# Mutating a nanobody against lactoylglutathione lyase

The target was lactoylglutathione lyase from Pseudomonadota.

Target sequence: METNSDKPRVLSYGHALFMVEDLEKSVKFYTEKLGFVVRPAKPLADGRTFAAFEQGIALVAGRKPDHRQIDHVAFEVNDVRAMRDRLKKDGVPFFTDLHDGPYGLTIYIADLDGLKVELYQPGLKAEAASI

Starting nanobody, numbered sequentially rather than by an antibody scheme: EVQVVESGGGLVQPGGSLRLSCAASGFSFSEVDVAIAWYRQAPGNQHERVAIIFLGMKTIYRDSVKGRFTISRDNAKNTGYLQMNSLKSEDTAVYYCATSVLIKSPIIEVIEYWGQGTQVTVSS

All structures and binding effects here are a model's predictions, presumably reasonable but never measured.

## Round 1: E109Y

The binder's E109, in the CDR3 loop, rested against target L44 and was changed to tyrosine. Computed binding for E109Y was far weaker, so the starting design remained the parent. The variant could not be placed reliably on the target, leaving no contacts to interpret. The loop may have needed the negative charge or lacked room for a ring.

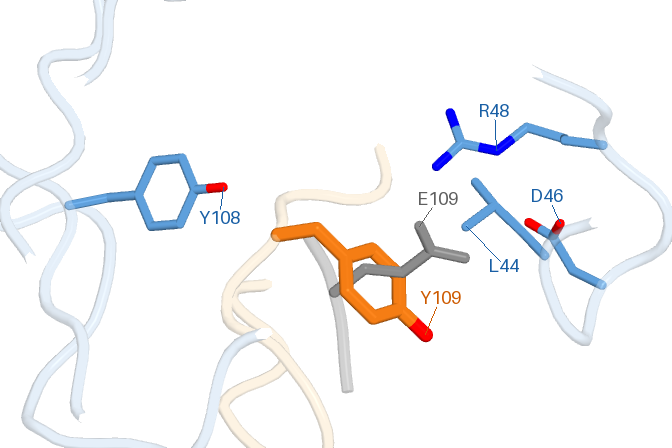
E109Y laid onto the parent's pose near target L44, D46, R48 and Y108, with the old side chain gray, the new one orange and target residues blue. These views use one predicted model apiece and draw its polar contacts as dashes; some don't hold up in repeat predictions, and the text doesn't count them.

## Round 2: L102I

CDR3's L102, which lay against target T96 and H99, became isoleucine. Predicted engagement of the target fell steeply, and the mutation was dropped. No trustworthy binding arrangement emerged. The two residues are the same size, so isoleucine's branch next to the backbone may have been the wrong shape here.

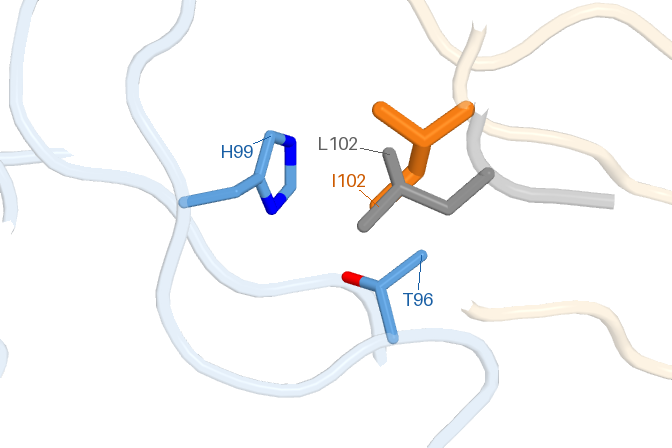
L102I beside target T96 and H99.

## Round 3: V110L

V110 in CDR3 touched only the target's Y108 and was lengthened to leucine. Against the target, V110L was predicted to perform better than the parent, and it took over that role.

The leucine kept Y108 and also reached target F95, T96 and K116. Meanwhile, K116 gained a hydrogen bond from binder S100 and a salt bridge from binder E112. One extra carbon probably filled a partly hydrophobic space that valine had left open.

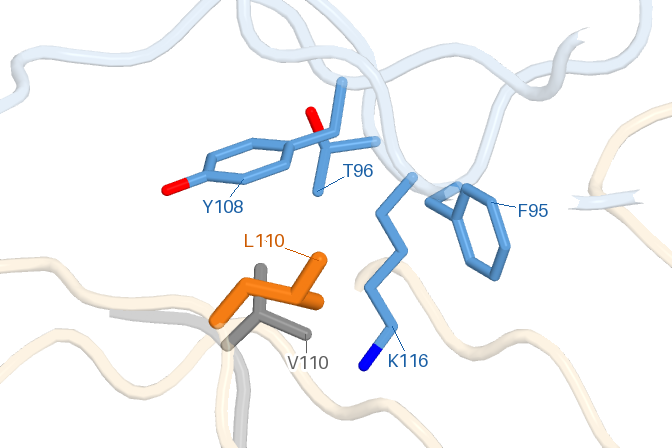
V110L among target F95, T96, Y108 and K116.

## Round 4: I107T

CDR3's I107, then leaning on target A45, was replaced with the smaller, polar threonine. Computed binding was essentially unaltered, and the parent stayed. Threonine only grazed target K42 and A45, which suggests that hydrophobic contact there had been worth little.

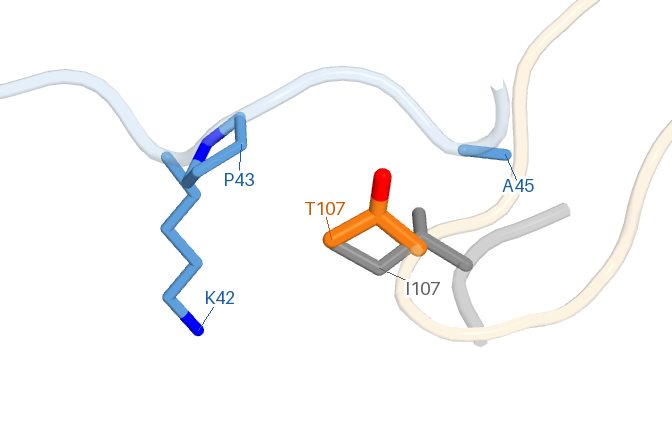
I107T near target K42, P43 and A45.

## Round 5: I111K

I111 in CDR3 sat against target D46 and was exchanged for lysine. Modelled engagement waned sharply, so isoleucine was retained. The complex was too uncertain to inspect. Lysine beside aspartate looks attractive, but the target's R48 was also nearby and might have repelled it, or the loop may have relied on isoleucine for its shape.

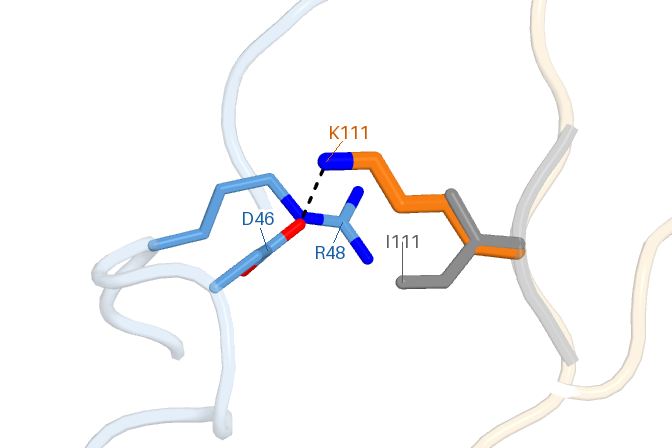
I111K with target D46 and R48.

## Round 6: L110W

The binder's L110, nestled among target F95, T96, Y108 and K116, was enlarged to tryptophan. This variant was predicted to perform worse than the parent and was set aside. Tryptophan touched the same residues, but binder S100 lost its contact with F95 and its hydrogen bond to K116. The bulky ring probably crowded a space that leucine already filled.

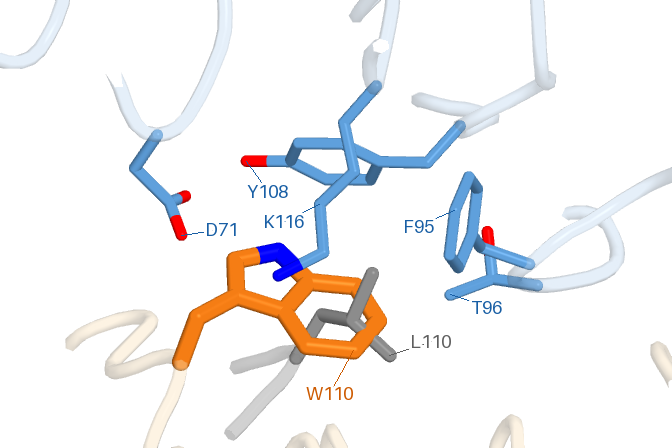
L110W amid target D71, F95, T96, Y108 and K116.

## Round 7: I108S

The binder's I108, in CDR3, contacted target H99 and D100 and was trimmed to serine. Computed binding was tighter, and I108S joined V110L in the parent.

Serine still touched H99, and its backbone now hydrogen-bonded to that of D100. Next door, binder I107 gained contact with target G101. Since the new bond did not use serine's hydroxyl, the likely benefit was that a smaller side chain let the backbones approach.

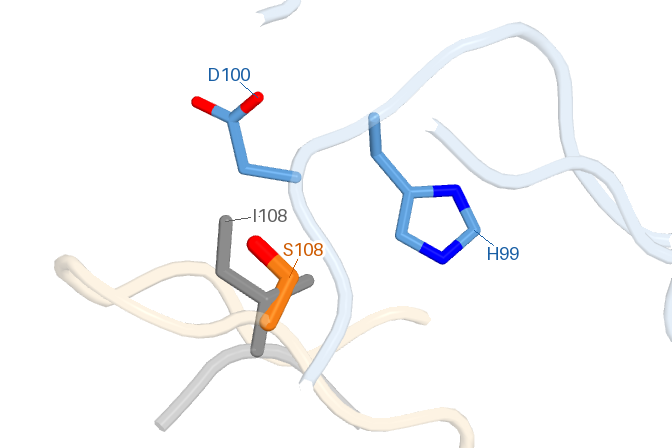
I108S alongside target H99 and D100.

## Round 8: D33H+S100I

D33 in CDR1 became histidine, and S100 in CDR3 became isoleucine. The aspartate had touched target T96 and hydrogen-bonded to the backbone of D97, while the serine had touched target F95 and hydrogen-bonded to K116. Predicted engagement declined, and neither mutation was kept.

Histidine preserved aspartate's contacts and also pressed against D97. Isoleucine stayed on F95 but, lacking a hydroxyl, gave up the K116 bond. That loss, the added bulk or the missing negative charge could each have contributed.

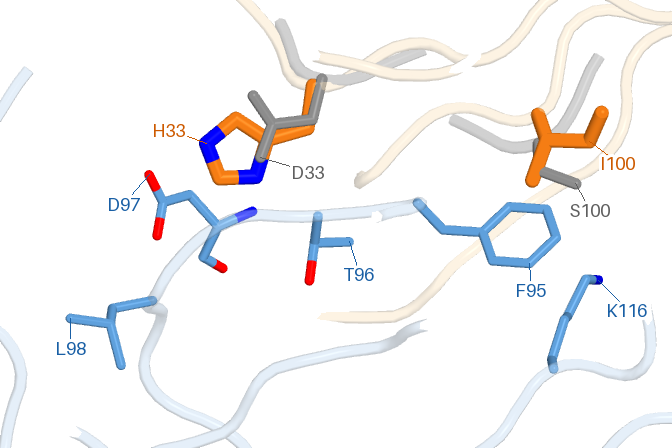
D33H+S100I with target F95, T96, D97, L98 and K116.

## Round 9: F54L+I107S

F54 in CDR2, which covered target P93, F94, F95 and A110, became leucine. Binder I107, by now resting on target G101 and P102, became serine. In the prediction, the pair performed on par with the parent and was not adopted.

Leucine held all of phenylalanine's partners except A110, and serine merely brushed target D100, G101 and P102. The binder's framework residue Q46 also parted from target D66. Apparently these contacts were dispensable, although the mutations could have offset each other.

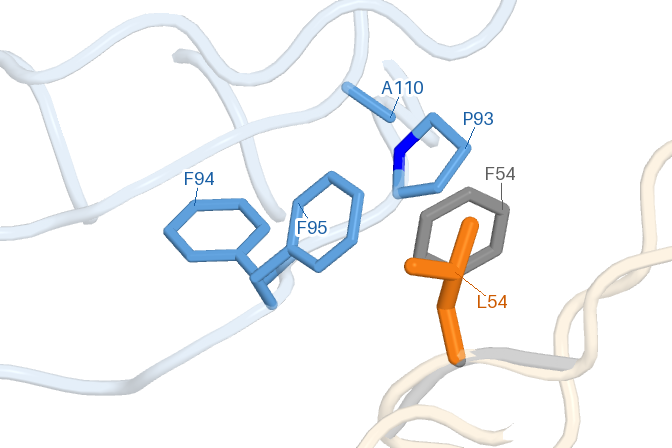
F54L facing target P93, F94, F95 and A110.

## Round 10: D33Y

Binder D33, which met target T96 and bonded to the D97 backbone, was changed to tyrosine. Binding was computed to be weaker, leaving the parent in place. The ring lay against T96 and D97, but the hydrogen bond was gone. Extra surface contact seemingly could not replace a short, charged hydrogen-bond acceptor.

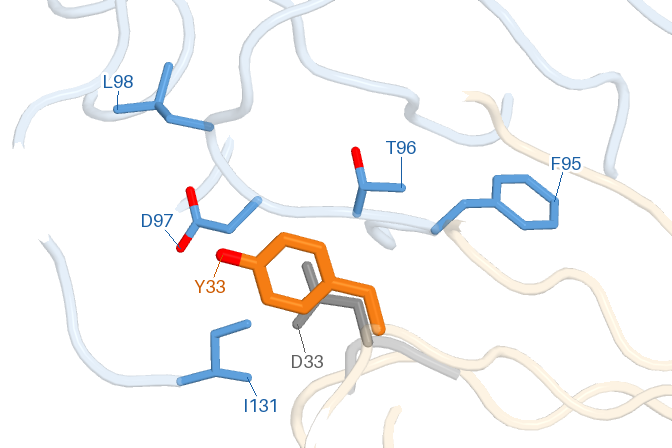
D33Y near target F95, T96, D97 and L98.

## Round 11: D33L

The same CDR1 aspartate, partner to target T96 and D97, was swapped for leucine, which is similar in shape but nonpolar. Modelled engagement dropped dramatically, and D33 stayed.

Leucine found no stable partner. Binder V34 and I60 picked up target F95 and P93, respectively, but the framework lost ground: Q46 and H47 gave up their contact and backbone bond with target D66, and R49 its bond to target G114. Such scattered changes suggest that the whole nanobody had shifted.

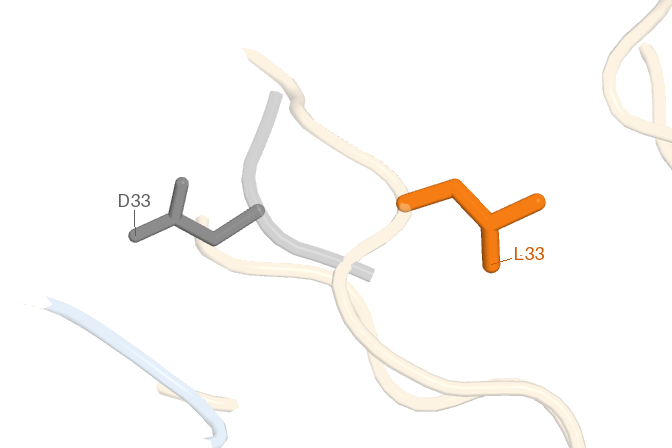
D33L, with the parent binder laid onto the variant's pose.

## Round 12: F54L

Binder F54, on target P93, F94, F95 and A110, became leucine with no accompanying mutation. The variant's expected performance roughly matched the parent's, and phenylalanine was kept. This time leucine reached all the same partners, including A110. The patch appeared to want a hydrophobic side chain without requiring an aromatic one.

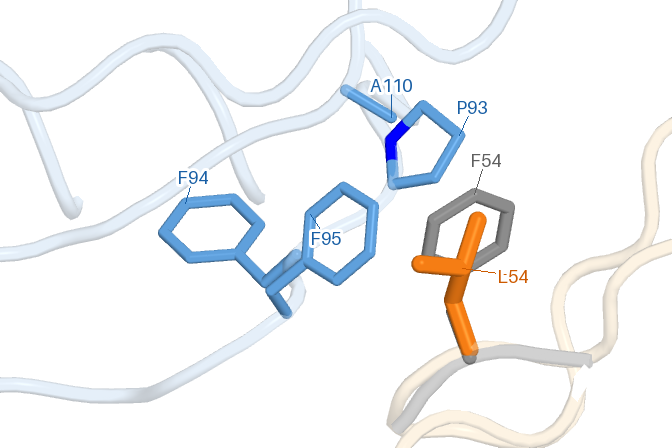
F54L against target P93, F94, F95 and A110.

## Round 13: P106Y

P106 in CDR3, which only skimmed target D100, was replaced with tyrosine. The computation gave weaker binding, so the parent stood. Tyrosine made only glancing contact with target K42 and P43. These contacts explain little, though proline's rigidity may have helped hold the loop in shape.

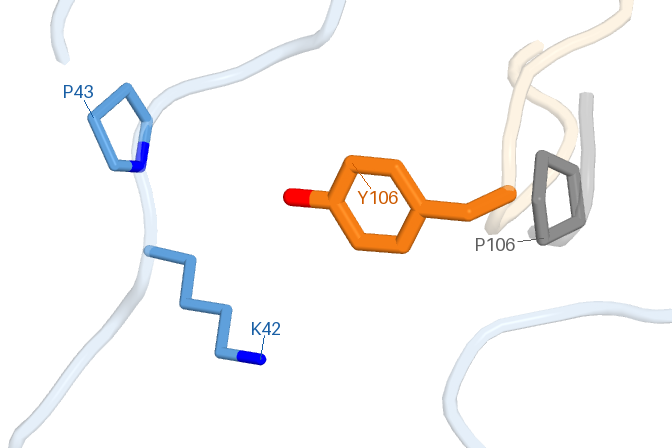
P106Y near target K42 and P43.

## Round 14: L55I+G56N

In CDR2, L55 became isoleucine and G56 became asparagine. The leucine had lain along target F94, F95 and T96, with a backbone-to-backbone hydrogen bond to F94, whereas the glycine had no lasting contact. Predicted engagement intensified, and both mutations entered the parent.

Isoleucine kept leucine's interactions and added target D97. Asparagine touched F94 and hydrogen-bonded to the backbone of target V92 and F94. The bond between binder S100 and target K116 disappeared, so it was evidently not essential. Asparagine's new bonds are a plausible source of the gain, but neither mutation was tested alone.

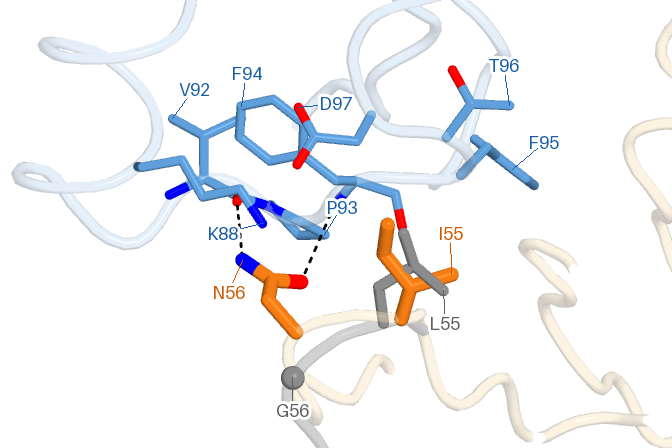
L55I+G56N along the target stretch from V92 to D97.

## Round 15: F54Y+S100A

Binder F54, over target P93, F94, F95 and A110, gained a hydroxyl as tyrosine, while binder S100, beside target F95, lost one as alanine. The variant was predicted to fare worse than the parent and was discarded.

Both positions kept their partners. Binder K58 gained a hydrogen bond to the backbone of target G91, but framework R49 lost its hold on target D113 and G114, including the bonds to their backbone. The tyrosine hydroxyl may have disturbed that corner, although alanine's share cannot be separated out.

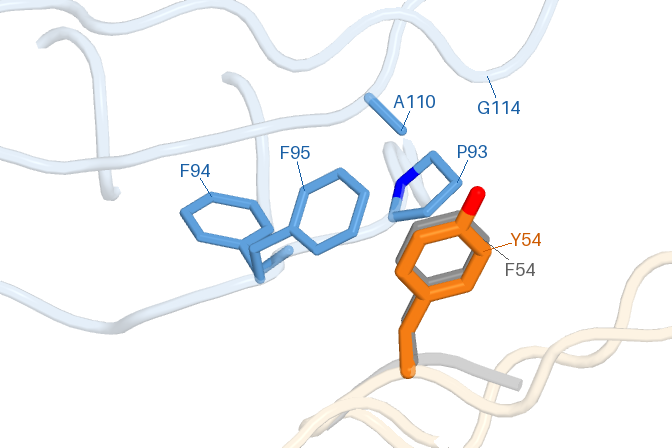
F54Y with target P93, F94, F95, A110 and G114.

## Round 16: D33R+L110Y

Binder D33, at target T96 and D97, became arginine, and binder L110, then against target T96, Y108 and K116, became tyrosine. Computed binding was much weaker, and the parent was unchanged. The model settled on no dependable complex. Either mutation could have been responsible, since one reversed a charge at a sensitive position and the other put a ring where tryptophan had fared poorly.

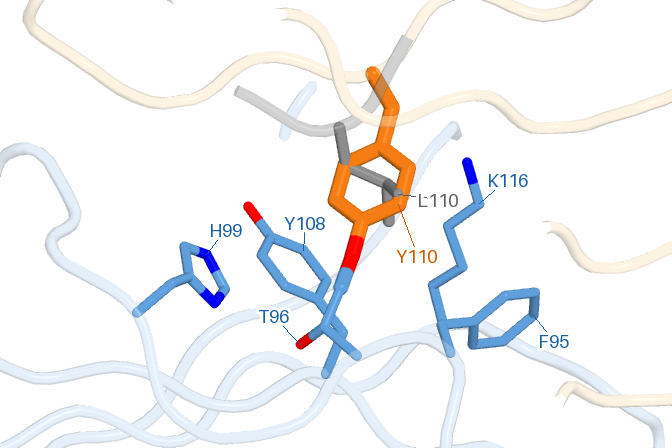
L110Y among target F95, T96, H99, Y108 and K116.

## What this target wants from a binder

The best design was the round 14 variant, carrying L55I+G56N+I108S+V110L. It was predicted to bind far better than the start, and its interface was modelled with confidence.

Final sequence: EVQVVESGGGLVQPGGSLRLSCAASGFSFSEVDVAIAWYRQAPGNQHERVAIIFINMKTIYRDSVKGRFTISRDNAKNTGYLQMNSLKSEDTAVYYCATSVLIKSPISELIEYWGQGTQVTVSS

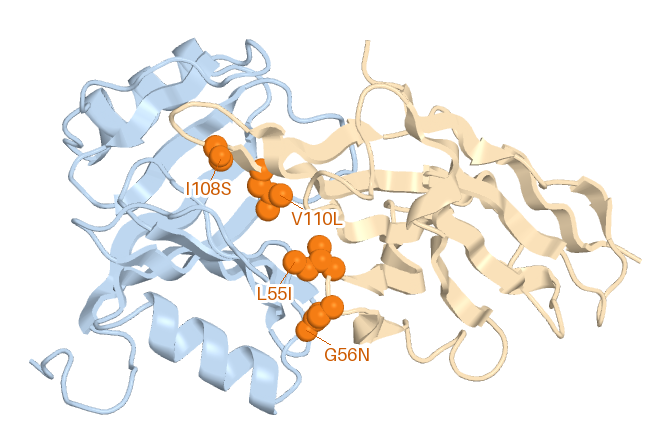
The whole final complex, with the target pale blue, the binder pale orange and the side chains that differ from the start as orange spheres.

The predictions favored hydrophobic cover around the target's F95 and T96. Binder A35, I52, F54 and I55 gathered on F95, with leucine serving about as well as phenylalanine at position 54. At binder position 110, between target T96, Y108 and K116, leucine outdid both the smaller valine and the larger tryptophan.

They also favored hydrogen bonds to the target's exposed backbone from V92 to D100. On the binder, that meant aspartate at 33, the pairing of isoleucine at 55 with asparagine at 56, and a small serine at 108. Further out, framework H47 and R49 bonded to the target backbone at D66 and at D113 and G114, while binder E112 formed a salt bridge with target R68. Those positions were never mutated, so their importance is inferred.

The model argued against replacing the binder's D33, even with a residue of similar size. In CDR3, it preferred leucine to isoleucine at 102, and disfavored tyrosine in place of P106 or E109 and lysine in place of I111. Binder position 107 was more forgiving, accepting smaller polar side chains with little change in predicted binding.